Biochemist: Which surface of the target does this nanobody cover?

Structural biologist: A patch of strands and loops, mixing aromatic and charged side chains, on HisH, a subunit of imidazole glycerol phosphate synthase from Cyanidium caldarium. Every structure and binding outcome here is computed, not measured.

Biochemist: The target sequence is: MKNIGIINCGMGNLHSVSNAISNIGFNPVIINASKDLVSFACSALVLPGVGSFDLAIDRLEKKNLIEPVKLWIQEDRPFVGICLGLQLLFEGSDEGSKPGLKIFNGYVSQFKHSLVKKVPHMGWNKLYFNRFNTIDNLVPHYFHYDLQPWAYFVHSYYIEPKDCYTFNTTSLTFYGKQKIVSSISYNNILATQFHPEKSGLFGLFILKRFLSSY

The starting nanobody, numbered sequentially along its chain, is: EVQLVESGGGLVQAGGSLRLFCAASGFTFSDHFMAWLRQAPGKRREWVAMINTGGYTDYADSVKDRFTISRDNAKNTVSLQMNSLKPEDTAIYFCAAEVWFTGSEFYTDYWGQGTQVTVSS

In silico complex, binder last:
Amino acid sequence: MKNIGIINCGMGNLHSVSNAISNIGFNPVIINASKDLVSFACSALVLPGVGSFDLAIDRLEKKNLIEPVKLWIQEDRPFVGICLGLQLLFEGSDEGSKPGLKIFNGYVSQFKHSLVKKVPHMGWNKLYFNRFNTIDNLVPHYFHYDLQPWAYFVHSYYIEPKDCYTFNTTSLTFYGKQKIVSSISYNNILATQFHPEKSGLFGLFILKRFLSSY
Amino acid sequence: EVQLVESGGGLVQAGGSLRLFCAASGFTFSDHFMAWLRQAPGKRREWVAMINTGGYTDYADSVKDRFTISRDNAKNTVSLQMNSLKPEDTAIYFCAAEVWFTGSEFYTDYWGQGTQVTVSS
Repeated sequence: MKNIGIINCGMGNLHSVSNAISNIGFNPVIINASKDLVSFACSALVLPGVGSFDLAIDRLEKKNLIEPVKLWIQEDRPFVGICLGLQLLFEGSDEGSKPGLKIFNGYVSQFKHSLVKKVPHMGWNKLYFNRFNTIDNLVPHYFHYDLQPWAYFVHSYYIEPKDCYTFNTTSLTFYGKQKIVSSISYNNILATQFHPEKSGLFGLFILKRFLSSY
Repeated sequence: EVQLVESGGGLVQAGGSLRLFCAASGFTFSDHFMAWLRQAPGKRREWVAMINTGGYTDYADSVKDRFTISRDNAKNTVSLQMNSLKPEDTAIYFCAAEVWFTGSEFYTDYWGQGTQVTVSS
């Protein structure tokens, strides 16, 4: 049974992510320090989204996890970012003043009330998929394009990539008039704005497909 | 400004062939996958053929083996060779970029005004 490291940003409910990892046949282990990566021999890392942008960065700094996470990604080892974990991969956020992990070019922006009626974007929403961008590898054929896959969202900020050639946009979502990049991939990175751990069978199959490839 | 301009439409007999062309401008053509869509009278718009940046293609079942999409990144053009045409292929054909799917619905930021193809029996 493979160990999947779940990075503890210092706050939040890791139970949903741990339960999802267990339900799909992997062993979730909590990562509180870089030594945990070695001692548990993790085959993949999950950076879940909890707390504010700046608070998450501060917590990773206090745990000395910034550079180990960057190194993990630089070594092209399997990585999953969820909600805030997607946003942290970028340069920074309107939510705060701290720099992100700067894996990708772009910024995290607040929803504009001229384009959306409610903030946060909270609830189930449709995903739009590209037929070429490895989506068939991540979306099991049970959730074929004809079935309109839905995922659970809860966020007040969204990514605005600066250079879309650095990674693949794997899904889009519309909230009001705002187009949202709802998932991305690059090498062995999968990152979603939605919460696959709270998105029913669809979310579990995405995680299982990705993690089983390693 | 992004522009997609289709040409090559016309009237053709059933069993005949026709080649559509699309000239693209206002964006970095080689970085985007391209598609052909069509809309028959009284029907919803449907996708016909797609080609990614590396030249891999995909087709709707109704046109597979009869239609061929291709691209020329040097000239910023995409074409659709249509063989063994049937009256059911009568439609306005649209060039599009970056088509995204949710079930039978799709979204694209960019598509042209279209060119009429009419297949007589």

Is D31S+E98Q a gain-of-affinity change to the binder?

Structural biologist: D31 in CDR1 rests against target Y165, while E98 in CDR3 has no steady contact. No, predicted affinity is unchanged. Neither new residue holds a contact, so touching Y165 may be dispensable. The starting design remains our template, the best so far.

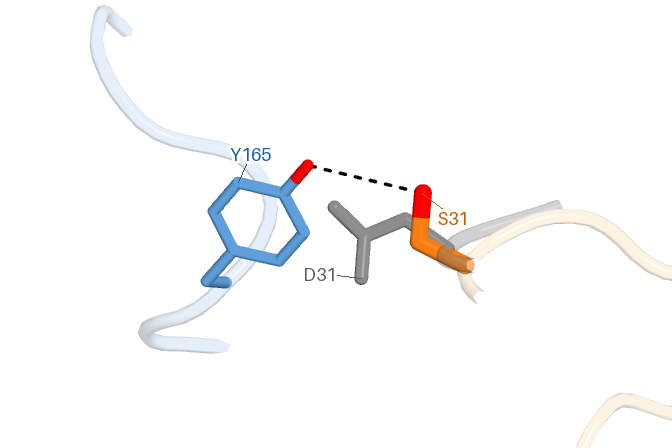
D31S near target Y165, with the old side chain gray, the new one orange and the target blue. Only one of the repeated predictions is pictured each time, with dashes for its possible hydrogen bonds; the text follows the consensus of the predictions, so the two can differ.

Biochemist: Should D31S+Y56E go into affinity maturation?

Structural biologist: D31 meets target Y165, and Y56 in CDR2 grazes target F132. Yes, the pair seems to boost predicted binding and joins the template. S31 touches Y165, and E56 settles against F132. Glutamate's slimmer stem may fit there better than a ring, though neither mutation is isolated.

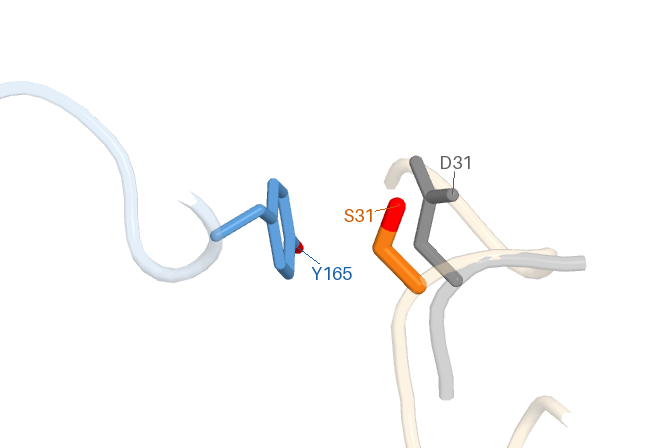
D31S beside target Y165.

Biochemist: Does S31D+A97V hurt or help?

Structural biologist: S31 touches target Y165; A97 in CDR3 has no partner. Neither, by prediction, so the template stays. D31 keeps Y165 and V97 contacts nothing. Binder D58 gains packing against target R131 while binder E56 loses F132, perhaps an even trade.

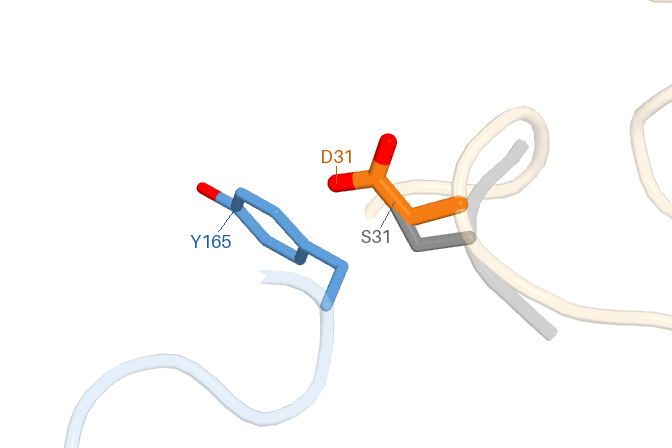
S31D beside target Y165.

Biochemist: Is E56Y+S104D expected to enhance or reduce affinity?

Structural biologist: E56 lies against target F132, and S104 in CDR3 brushes target Y145. It is expected to reduce affinity and is dropped. Y56 only skims F132 and D104 has no steady contact; either loss could matter.

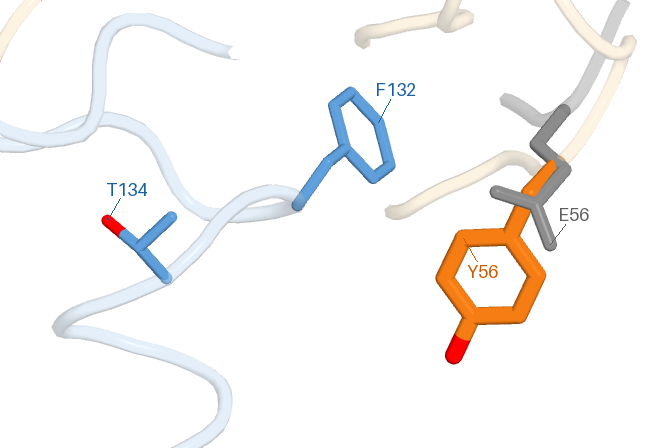
E56Y with target F132 and T134.

Biochemist: Should I expect E56Y+S104K to leave binding intact, or change it?

Structural biologist: The old contacts are again target F132 and, faintly, Y145. Expect a change for the worse, so the template stays. Both contacts survive, while binder S31 shifts from target Y165 to F167, binder T53 reaches F167 and binder E98 reaches target T166. That doesn't explain the decline, but both weaker variants share E56Y, suggesting glutamate is preferred.

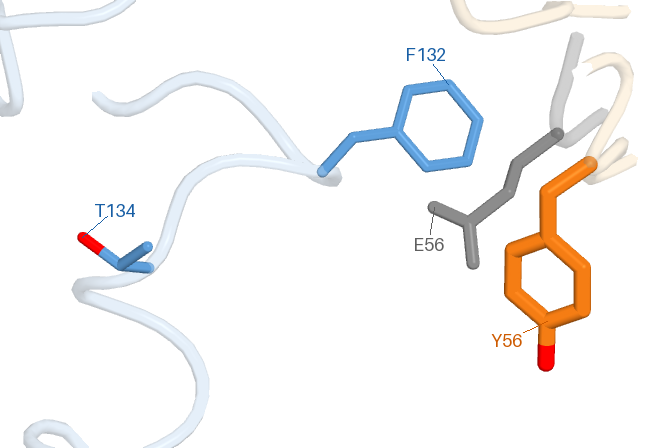
E56Y near target F132 and T134.

Biochemist: Is S31D+A97T+E105D a gain-of-affinity combination?

Structural biologist: S31 touches target Y165, A97 touches nothing, and E105 in CDR3 forms a salt bridge with target K126. Yes, predicted affinity improves, making this the template. D31 grazes target C164, T97 and D105 lack steady contacts, and binder V99 gains a backbone hydrogen bond to target N130. CDR3 may sit better despite the lost bridge, but no single mutation can take credit.

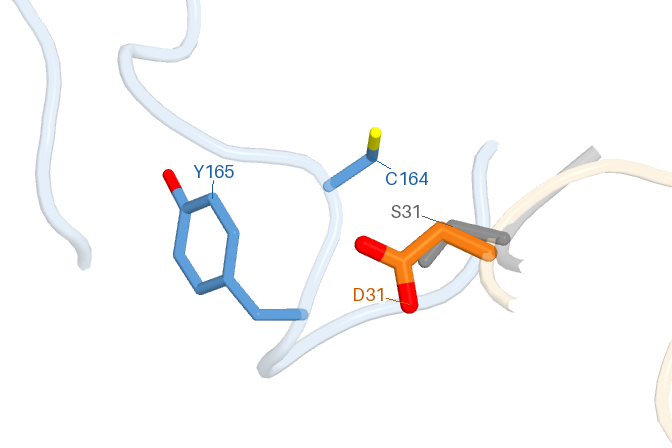
S31D with target C164 and Y165.

Biochemist: Should S104D+D105E go into affinity maturation?

Structural biologist: Neither old residue holds a target contact now. Optional; predicted binding seems unaffected, and the template stays. D104 finds no partner and E105 regains target K126, suggesting that bridge is worth little.

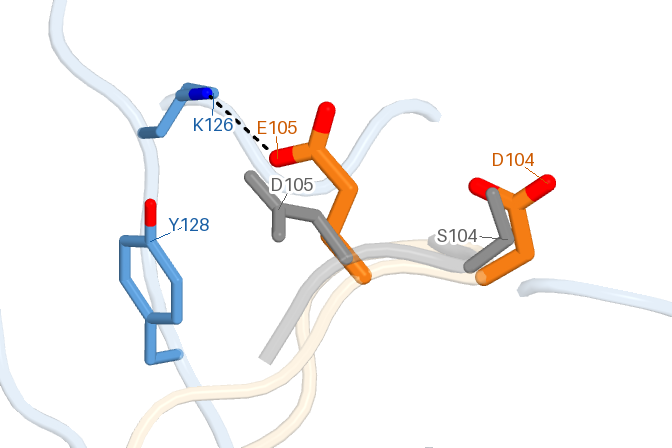
S104D+D105E with target K126 and Y128.

Biochemist: Does S104D alone hurt or help?

Structural biologist: S104 has no steady partner. Neither, by prediction, so it isn't kept. D104 is also unengaged, probably facing solvent. Binder D31 meets target Y165 but nears the like-charged target D163.

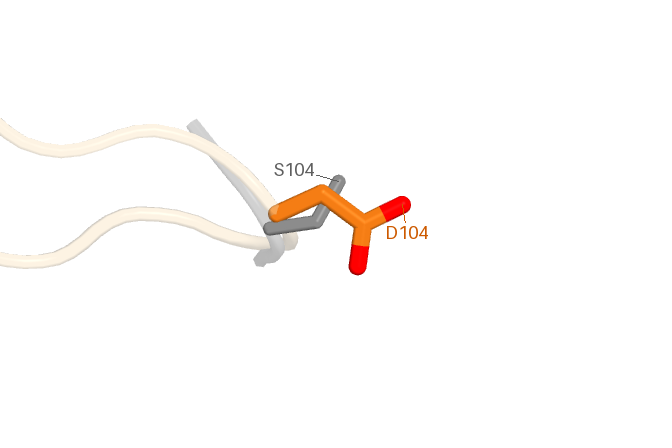
S104D, with no target residue close enough to draw.

Biochemist: Is S104K expected to enhance or reduce affinity?

Structural biologist: It replaces the same unengaged serine. It is expected to do neither, and the template stays. K104 reaches target D146 while binder Y107 leaves target K179, changes that may cancel.

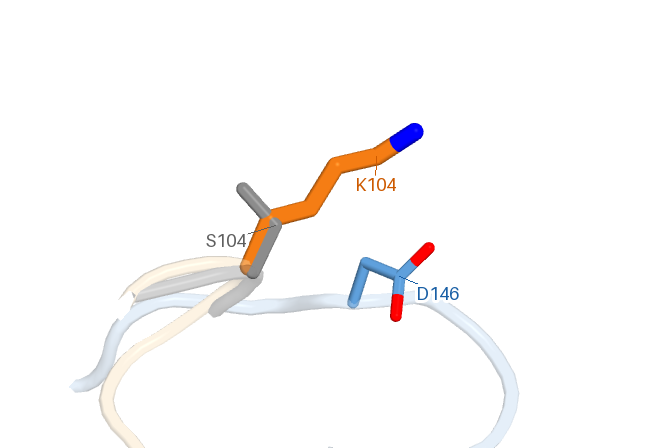
S104K beside target D146.

Biochemist: Should D65G+S104K+D105E+D109E leave binding intact, or change it?

Structural biologist: Framework D65, S104 and D105 lack steady contacts; D109 in CDR3 pairs with target K179. Expect a slight change for the better, and all four enter the template. G65 contacts nothing, K104 meets target D146, E105 bridges to target K126, and E109 keeps K179. Complementary charges may add up, though the individual contributions are unresolved.

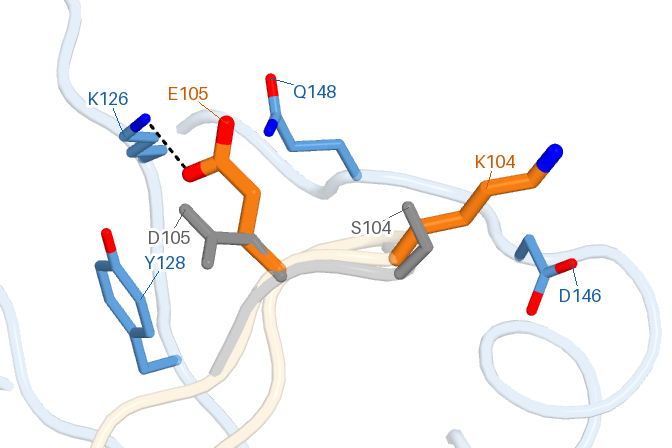
S104K+D105E with target K126, Y128, D146 and Q148.

Biochemist: Is M50L+E109D a gain-of-affinity change?

Structural biologist: M50 in CDR2 lies against target R131 and F132; E109 pairs with target K179. No, it slightly reduces predicted affinity and is dropped. All those contacts persist, so they offer no explanation. Perhaps branched leucine fits less comfortably than flexible methionine.

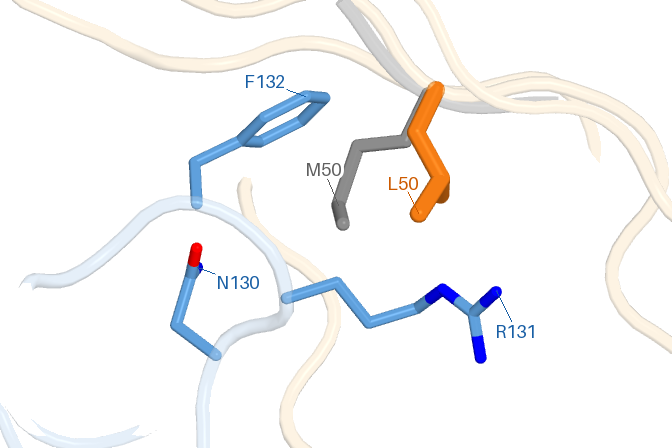
M50L with target N130, R131 and F132.

Biochemist: Should V99I+E109D go into affinity maturation?

Structural biologist: V99 in CDR3 brushes target F129 and N130; E109 bridges to target K179. Optional; predicted binding seems unaffected, so the template stays. I99 makes a backbone hydrogen bond to N130 and D109 keeps the bridge. However, binder W100 and Y107 lose target T170 and L172 respectively, possibly offsetting the new bond.

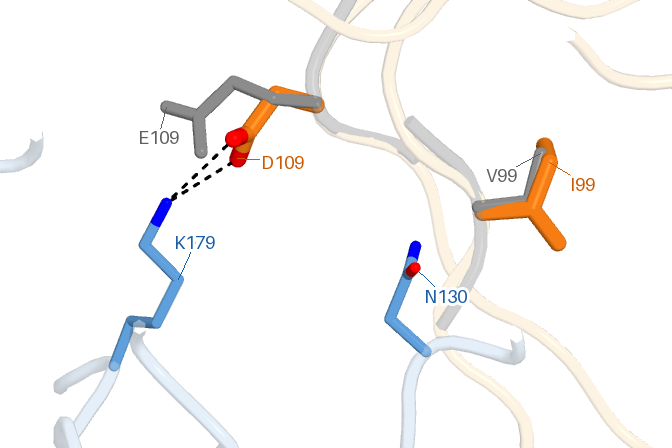
V99I+E109D with target N130 and K179.

Biochemist: Does F101V hurt or help?

Structural biologist: F101 in CDR3 hydrogen-bonds backbone to backbone with target F129 and leans on target R131 and F143. Neither, by prediction, and it isn't kept. V101 loses R131 but retains F143 and the bond, which needs no ring. Binder W100 loses target T170, while binder T102, K104 and E105 gain interactions with target Q148, D146 and Y128 respectively, perhaps compensating.

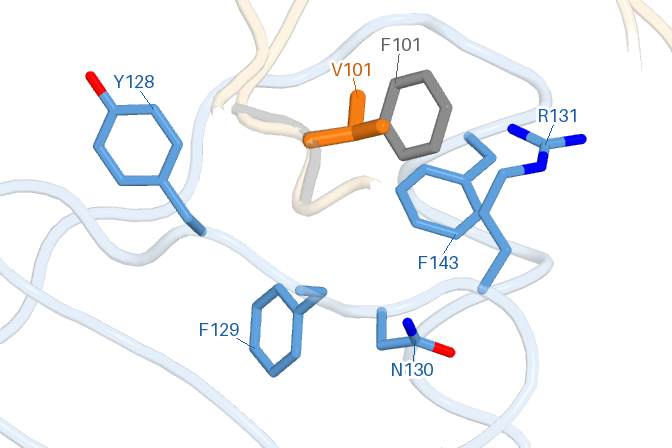
F101V with target Y128, F129, N130, R131 and F143.

Biochemist: Is G65D+V99I expected to enhance or reduce affinity?

Structural biologist: G65 has no partner, and V99 skims target F129 and N130. It is expected to do neither, so the template stays. D65 is unengaged, I99 only skims the same pair, and binder W100 loses target T170. The extra methyl group seems to add little here.

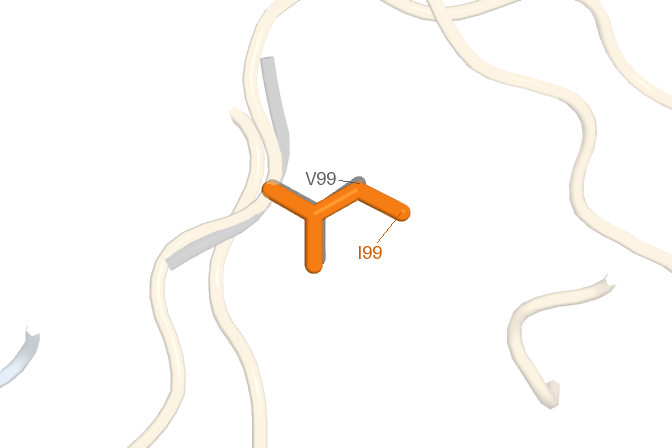
V99I, with no target residue close enough to draw.

Biochemist: Should E109D alone leave binding intact, or change it?

Structural biologist: E109 pairs with target K179. Expect binding to stay intact; the template is unchanged. D109 keeps the bridge, so either acid apparently reaches. Binder K104 gains a bridge to target D146, while binder W100 and Y107 lose target T170 and L172. This points to M50L as the likelier cause of the slight decline with M50L+E109D.

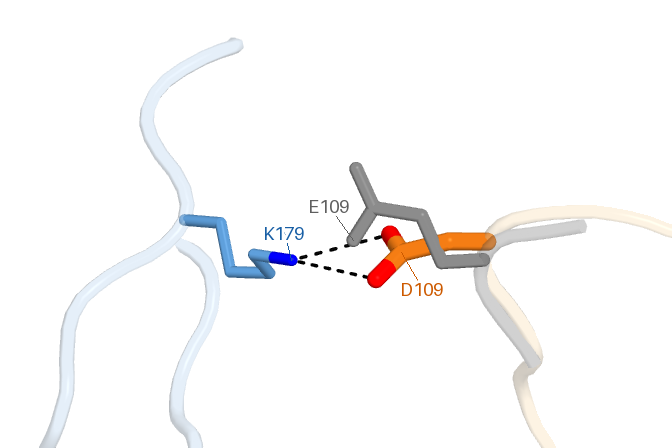
E109D beside target K179.

Biochemist: Is V99I alone a gain-of-affinity substitution?

Structural biologist: V99 lightly touches target F129 and N130. Yes, predicted affinity improves slightly, and it joins the template. I99 makes the backbone hydrogen bond to N130, though binder W100 loses target T170. Isoleucine may help position the loop, but both paired V99I variants are neutral, so the benefit looks marginal and dependent on context.

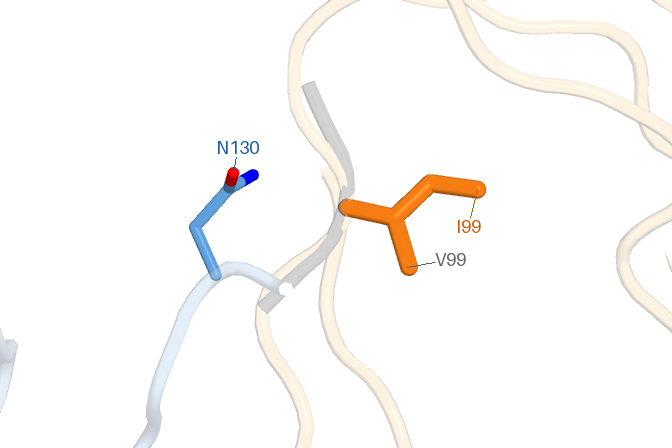
V99I beside target N130.

Biochemist: Which design is best overall?

Structural biologist: That one, carrying Y56E+D65G+A97T+V99I+S104K+D109E. It is predicted to bind far better than the start, with a confidently modelled interface. Its sequence is: EVQLVESGGGLVQAGGSLRLFCAASGFTFSDHFMAWLRQAPGKRREWVAMINTGGETDYADSVKGRFTISRDNAKNTVSLQMNSLKPEDTAIYFCATEIWFTGKEFYTEYWGQGTQVTVSS

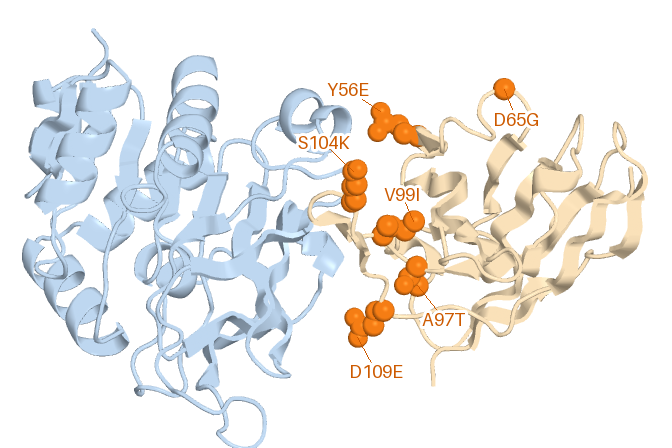
The final complex, with the target pale blue, the binder pale orange and side chains that differ from the start as orange spheres.

Biochemist: What does this target want from a binder?

Structural biologist: The predictions favor a CDR3 held by hydrogen bonds involving backbone, from binder I99, F101, T102 and G103 to target N130, F129, L127 and L147 respectively. Binder aromatics W100 and Y107 cover the area around target Y128, although neither is varied. Binder F33, W47, M50, N52, E56 and D58 surround target R131 and F132, with D58 supplying the acid for R131.

They also lean toward glutamate at binder position 56, methionine at 50 and, marginally, isoleucine at 99. Position 101 accepts phenylalanine or valine, and 109 takes either acid opposite target K179. Binder K104 and E105 complement target D146 and K126, but neither shows a benefit by itself. The choices to avoid are tyrosine at 56 and, more tentatively, leucine at 50, both inferred from combined mutations.